# Designing a minibinder for a RidA family protein

The target is a RidA family protein from Bacillales.

Target sequence: MEIVNPKTLTDKVTSVISHVVVTTVSKLAFISGQVSVDETGALVGSGDYYAQAIQVFTNLKYALEAVRADPLYIAKMNIFVVNHNSELISIIFDAGFHVFGPNWPKTASTYIGVQALADPEWLIEIDAIVIFP

Starting binder sequence: GEDEPPKFKSNEELEELLKKAKEAYKNGEDPMKYLKQWPFSFSNLFYDLKENYDEEKDKLLEALLKYLKNSKKKYHKEVYKALLKEYEKLKAQ

In silico complex, binder last:
């Protein structure tokens, strides 16, 4: 997997994401959007962005484990945050680092605020595309 | 100002924040005056300081942990617990 951060694009975000990921792959895995529910489908962390972010990243970790993927095999990630404000950025990324530690994937990423997710109690949804060399 | 949300920063601006934080420590000032401006997460700052770890970075890590411990933000207590655990592992090496 090759990371490309050209000088013609900003470096103000590259401490946590990459502008371009280039690879040849033997196979791909697509991880559906993960939300803050446990294995029974019960909501975790009602009204709590940090608790929900922890559960969402934990569910992403479980999906990676199910396909025997290292978190660094994530080539693309989309982060959706309900009623986003700038204070939530630190909350989301602190949760991500809590779950993944130094293995946080600095990968191609989209982070956007949305009005709502499929359930109004879900505050965060994250999906991913995984590549296998 | 002091109450503004952290702004995104270039690699050059991040390097300048670290330089100013080290100068602040050497001058008896609180390094968190500058480090609280770190944009994405204090966990990202922690792992950045852990790379090529030395005595100056140790003092910056101590200042960060003290700031998180004393923060009024509820989630900072969880960040503090997680990062303190990693810091203790680092000191044990």

All structures and binding outcomes here come from computation, and none has been measured experimentally.

## The binder's helix 5 and the loop before helix 3

The first candidate mutates binder Glu13 to Lys and Glu78 to Met, and predicted binding is much weaker. In the starting design, Glu13 in helix 1 only grazes target Lys12, while Glu78 in helix 5 rests against target Tyr50. The candidate cannot be placed reliably on the target, so its contacts are unknown. Repulsion between the two lysines is one possible cause. The starting design remains the running best.

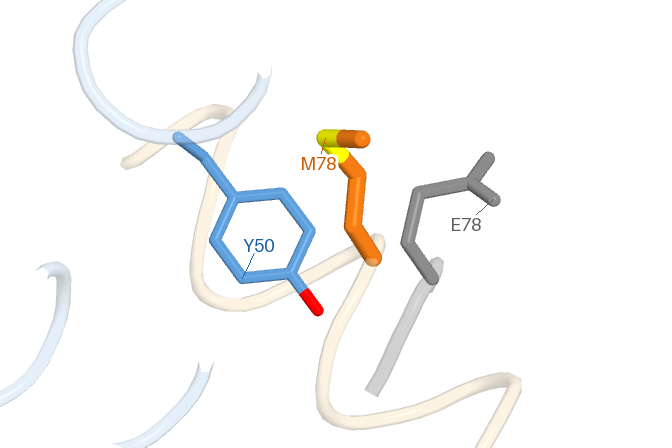
Binder Glu78 to Met beside target Tyr50, with the old side chain in gray, the new one in orange and target residues in blue. Only one of the repeated predictions is pictured each time, with dashes for its possible hydrogen bonds; the text goes by what most predictions agree on, which may be fewer bonds.

Mutating Lys9 to His and Ser41 to Ala is predicted to destabilize the complex. Both are loop positions: Lys9 brushes target Asp11 and Lys12, and Ser41 lies against target Phe93 and Asp94, hydrogen bonding to the latter. Alanine lacks the hydroxyl for that bond, but no dependable model emerges to show whether this matters.

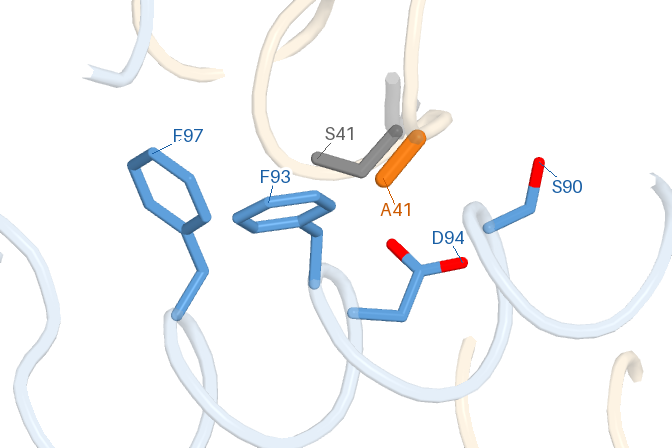
Binder Ser41 to Ala, with target Ser90, Phe93, Asp94 and Phe97.

At the same positions, Lys9 to Leu with Ser41 to Gly comes out ahead in the prediction. Leu9 touches the target as lightly as lysine did. Gly41 gives up serine's contacts and makes a backbone hydrogen bond to target Ser90. The hydroxyl is therefore dispensable here, and glycine's flexibility may help the loop settle, although Leu9 could also contribute. This candidate becomes the running best.

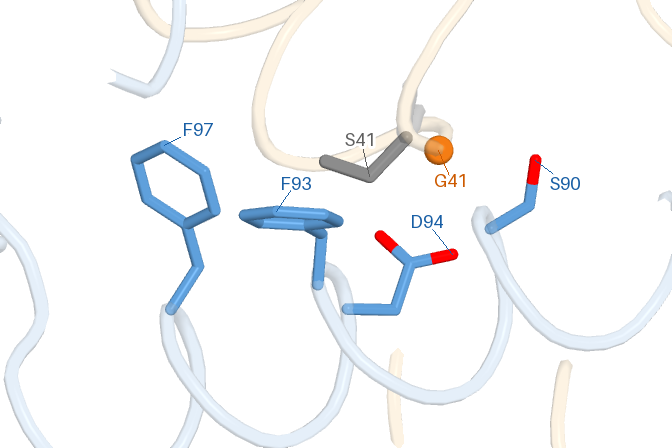
Binder Ser41 to Gly, with target Ser90, Phe93, Asp94 and Phe97.

Returning Gly41 to Ser while mutating Ser43 to Asp is disfavored by the calculation. Ser43, near the start of helix 3, hydrogen bonds to target Asp94 through both backbone and side chain, and touches target Phe97. The new arrangement is uncertain, but aspartate would replace a hydrogen bond donor with a negative charge beside another one. Undoing the glycine may add to the cost.

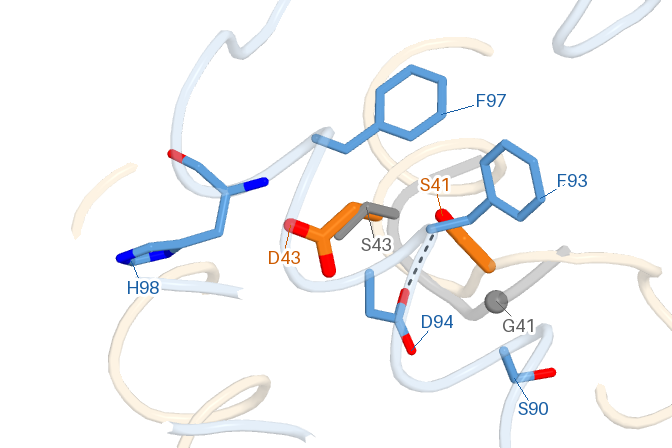
Binder Ser43 to Asp and Gly41 to Ser, with target Ser90, Phe93, Asp94, Phe97 and His98.

## The target's nonpolar surfaces and their neighbors

With Leu9 to Val and Phe40 to Arg, predicted binding is far weaker. Leu9 is peripheral, whereas the binder's loop residue Phe40 nestles against target Val13, Val16, Ile89 and Phe93. No trustworthy pose is found, plausibly because this hydrophobic patch offers nothing to compensate for burying arginine's charge.

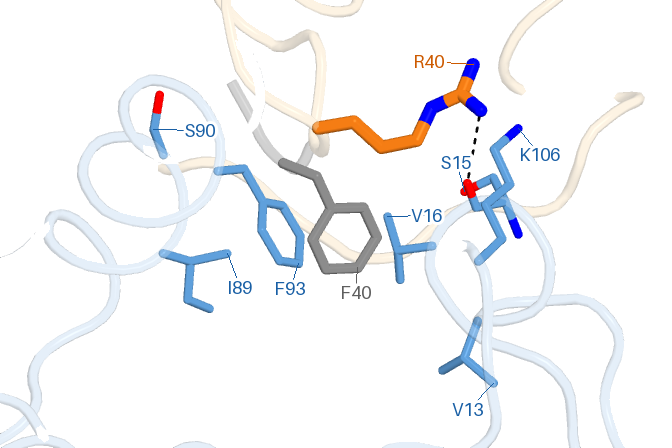
Binder Phe40 to Arg, with target residues including Val13, Val16, Ile89 and Phe93.

The candidate carrying Phe40 to Ser and Asn44 to Thr also falls far behind in the prediction. In the running best, Asn44 of helix 3 hydrogen bonds to target Ser15 and touches target Phe97. The new contacts are unresolved, but serine is too small to cover the patch under Phe40, and threonine may not reach Ser15.

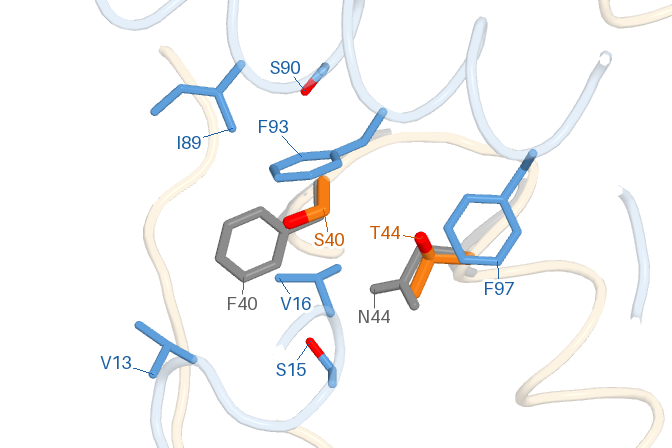
Binder Phe40 to Ser and Asn44 to Thr, with target residues including Val13, Ser15, Val16, Phe93 and Phe97.

Ser10 to Gly with Phe40 to Leu gives weaker predicted binding, again without a reliable placement. Glycine removes a loop side chain that lies against target Lys12. Leucine keeps position 40 hydrophobic, which may explain the milder setback than with arginine or serine, but it lacks the broad face of a ring.

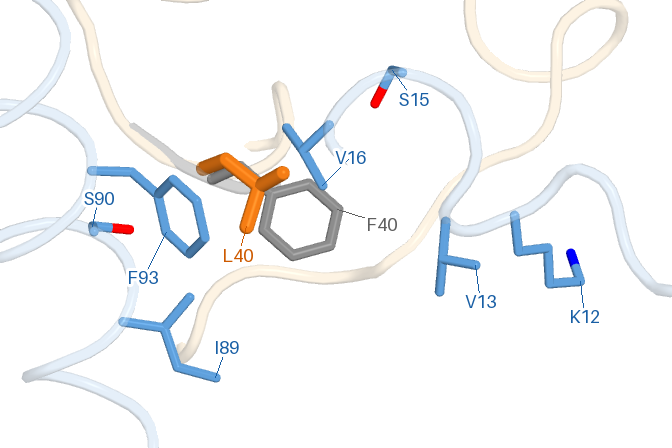
Binder Phe40 to Leu, with target residues including Lys12, Val13, Val16, Ile89 and Phe93.

The calculation strongly disfavors Phe8 to Asn with Tyr75 to Leu. The binder's loop residue Phe8 leans on target Lys12 and Ile89, and Tyr75 in helix 5 meets target Tyr50 and Ile91. Aromatic rings suit such surfaces, including the hydrocarbon stem of a lysine. Two rings go at once and the resulting pose is uncertain, so their contributions cannot be separated.

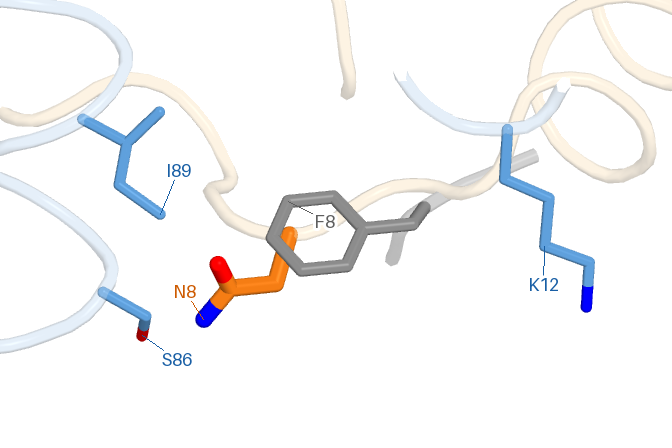
Binder Phe8 to Asn, laid onto the earlier design's pose, with target Lys12, Ser86 and Ile89.

Phe40 to Asn with Val79 to Arg is predicted to destabilize the complex greatly. Val79 in helix 5 sits against target Tyr50 and Asp94. Arginine might seem a natural partner for that aspartate, yet no credible complex is modelled. Its bulk may be a problem, or a polar amide on the hydrophobic patch at position 40 may be enough to explain the result.

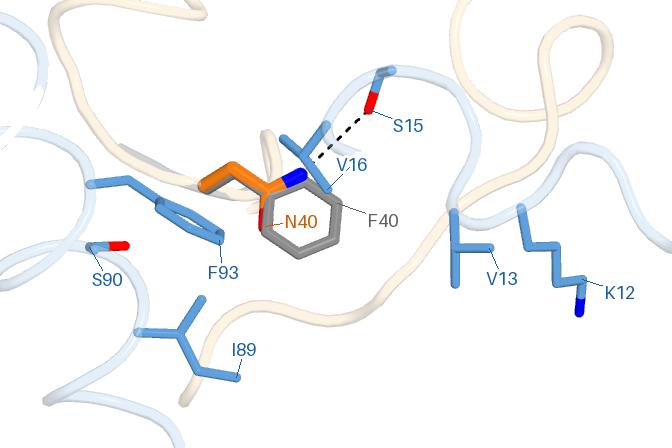
Binder Phe40 to Asn, with target residues including Val13, Val16, Ile89 and Phe93.

Predicted binding is weaker for Glu13 to Asp with Phe42 to Asn. Glu13 is barely at the interface, and Phe42 in helix 3 engages target Asp94 through a backbone hydrogen bond, which asparagine could also make. With no firm pose, the contacts leave this result unexplained, though a hydrophobic side chain might help support the helix. The running best still carries only the Leu9 and Gly41 mutations.

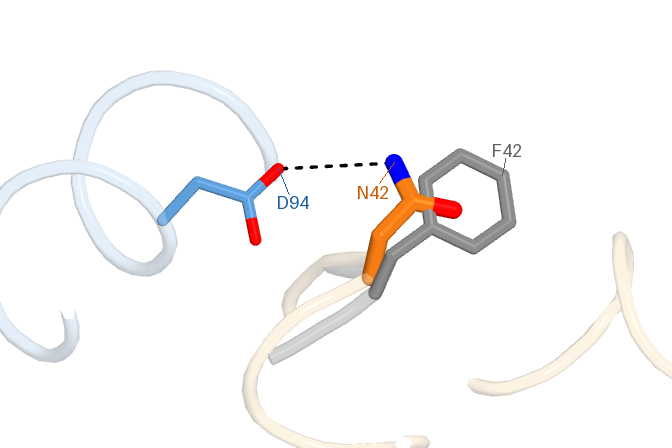
Binder Phe42 to Asn beside target Asp94.

## Around target Asp11, Ser15 and Ser86

Mutating Leu14 to Lys and Pro39 to Arg is predicted to stabilize the complex. Neither original residue has a lasting contact with the target. Now Lys14 in helix 1 hydrogen bonds to target Ser15, while the loop residue Arg39 hydrogen bonds to the backbone of target Ser86 and lies along Ser86 and Ile89.

Both long side chains seem to reach polar partners that were previously out of range. The candidate becomes the running best, even though binder Gly41 loses its bond to target Ser90 and binder Asn44 leaves target Phe97.

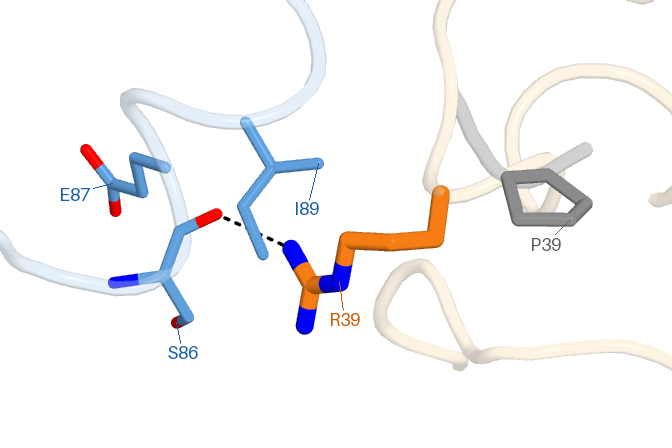
Binder Pro39 to Arg, with target Ser86, Glu87 and Ile89.

Phe40 to Tyr with Asn44 to Tyr comes out far behind in the prediction. Tyr40 hydrogen bonds to the backbone of target Lys12 and touches target Ser15 and Val16, but loses phenylalanine's contacts with Val13, Ile89 and Phe93. Tyr44 spreads over target Ser15, Val16, Phe93 and Phe97, giving up the hydrogen bond to Ser15. The two rings may compete for the same patch. Even a new salt bridge from binder Lys74 to target Asp48 does not make up for the changes.

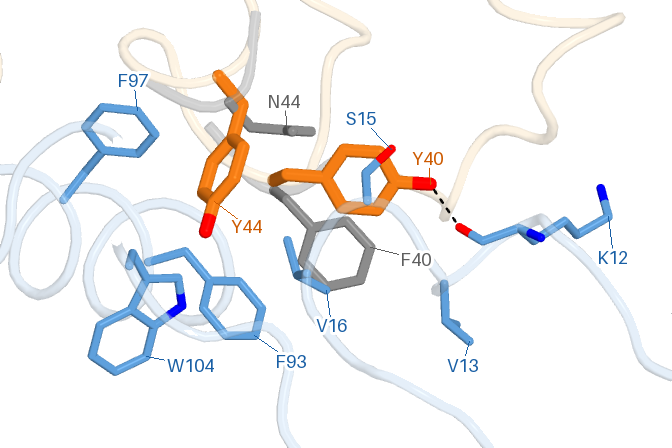
Binder Phe40 to Tyr and Asn44 to Tyr, with target residues including Lys12, Ser15, Val16, Phe93 and Phe97.

For Asn11 to Phe with Arg39 to Ser, predicted binding is weaker. Binder Asn11 in helix 1 packs against target Asp11 and hydrogen bonds to it through both side chain and backbone, whereas Phe11 keeps only the backbone bond. Ser39 loses the hold on target Ser86 and merely skims Ile89 and Ser90. Either loss could account for the outcome.

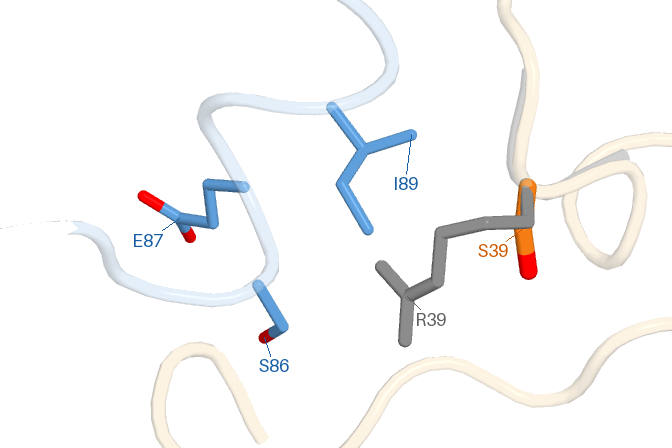
Binder Arg39 to Ser, with target Ser86, Glu87 and Ile89.

## The binder's helices 3 and 5 and the adjoining loop

The calculation disfavors Asn11 to Asp with Tyr47 to Phe. In helix 3, Phe47 covers target Phe97 and Pro102 just as tyrosine does. The binder's new Asp11 retains the backbone bond and packing with target Asp11, but trades the side-chain hydrogen bond for a close approach of like charges. That repulsion seems the likelier cause, although binder Arg39 also stops packing against target Ser86.

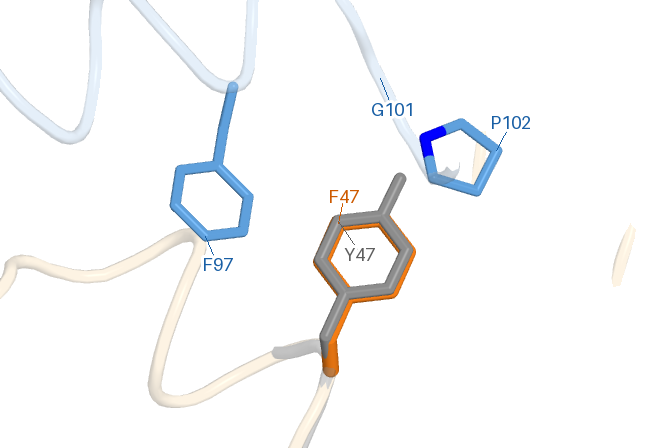
Binder Tyr47 to Phe, with target Phe97, Gly101 and Pro102.

Predicted binding is stronger with Phe42 to Ile and Leu61 to Ile. Ile42 preserves the backbone bond to target Asp94, and position 61 in helix 4 stays clear of the target. The gains appear elsewhere: binder Ser43 and Tyr75 now pack against target Asp94, and binder Tyr47 reaches target Gly101. One or both isoleucines may adjust how the helices sit. This candidate is the new running best.

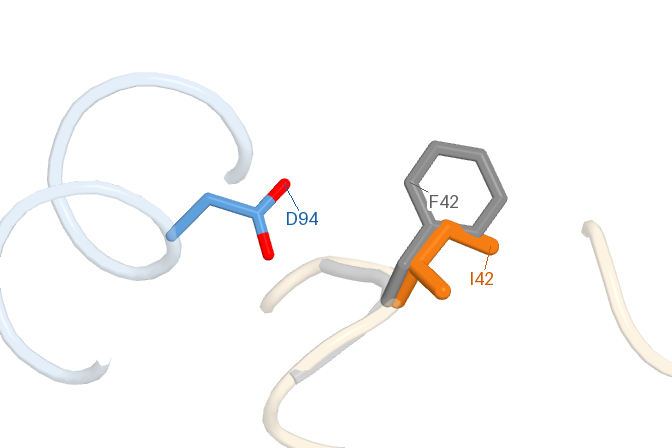
Binder Phe42 to Ile beside target Asp94.

Arg39 to Lys with Val79 to Lys is predicted to destabilize the complex sharply. Lys39 keeps the positive charge and the contact with target Ile89 but loses Ser86, suggesting that arginine's reach and shape matter. Lys79 hydrogen bonds to the backbone of target Asp94, yet abandons valine's contact with target Tyr50. Binder Glu78 leaves Tyr50 too, and binder Ser43 and Asn44 lose packing. A new salt bridge between binder Glu13 and target Lys12 does not compensate.

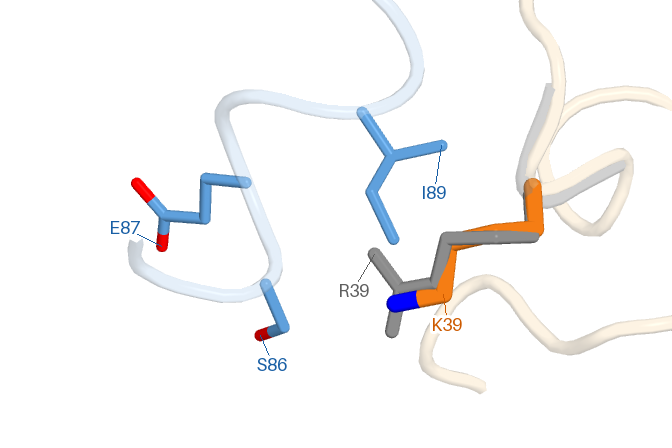
Binder Arg39 to Lys, with target Ser86, Glu87 and Ile89.

Tyr75 to Asp with Ala82 to Met leaves predicted binding much weaker. Asp75 still touches target Tyr50, but loses target Ile91 and brings a negative charge close to target Asp94. Met82 extends alanine's contact with target His98 to Phe97 as well. Lost ring packing and charge repulsion at position 75 probably outweigh that addition.

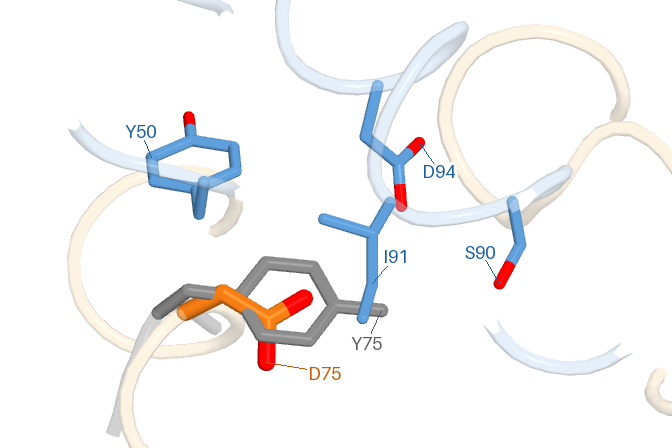
Binder Tyr75 to Asp, with target Tyr50, Ser90, Ile91 and Asp94.

Restoring Arg39 to Pro while mutating Leu45 to Phe is strongly disfavored by the calculation. Pro39 forms a backbone-to-backbone hydrogen bond with target Ser90, but arginine's contacts with target Ser86 and Ile89 disappear. Binder Lys14 also loses its bond to target Ser15. Position 45 in helix 3 makes no stable target contact with either side chain, so any effect of the larger ring is probably indirect.

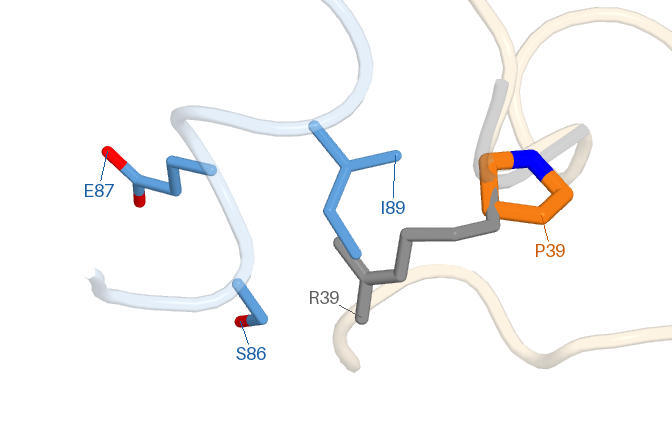
Binder Arg39 to Pro, with target Ser86, Glu87 and Ile89.

## The whole interface

The best design overall carries Lys9 to Leu, Leu14 to Lys, Pro39 to Arg, Ser41 to Gly, Phe42 to Ile and Leu61 to Ile. Its predicted binding is much stronger than the starting design's, and its interface is modelled with confidence.

Final binder sequence: GEDEPPKFLSNEEKEELLKKAKEAYKNGEDPMKYLKQWRFGISNLFYDLKENYDEEKDKLIEALLKYLKNSKKKYHKEVYKALLKEYEKLKAQ

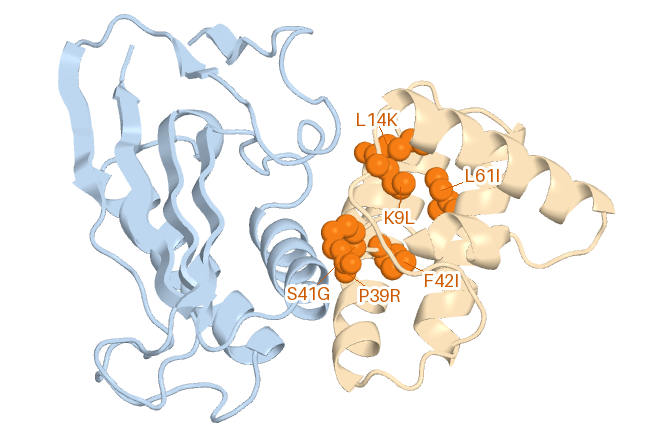
The final complex, with the target in pale blue, the binder in pale orange and the side chains that differ from the start as orange spheres.

Because mutations come in pairs, preferences at single positions remain inferences. The predictions most consistently favor phenylalanine at binder position 40, against target Val13, Val16, Ile89 and Phe93. They also favor keeping aromatic rings at binder position 8, on target Lys12 and Ile89, and position 75, on target Tyr50 and Ile91, with a compact valine at 79. Binder Tyr47 covers target Phe97 and Pro102, contacts for which a ring alone appears sufficient.

Around these nonpolar contacts, the predictions favor well-placed hydrogen bonding groups: binder Asn11 for target Asp11, Lys14 and Asn44 for target Ser15, Arg39 for the backbone of target Ser86, and Ser43 for target Asp94. Flexible Gly41 and hydrophobic Ile42 may help position that last contact.

The calculation disfavors small, polar or charged replacements for binder Phe40, long basic side chains at binder position 79, and acidic side chains facing target Asp11 or Asp94. It also argues against gaining an isolated hydrogen bond or salt bridge at the expense of established packing.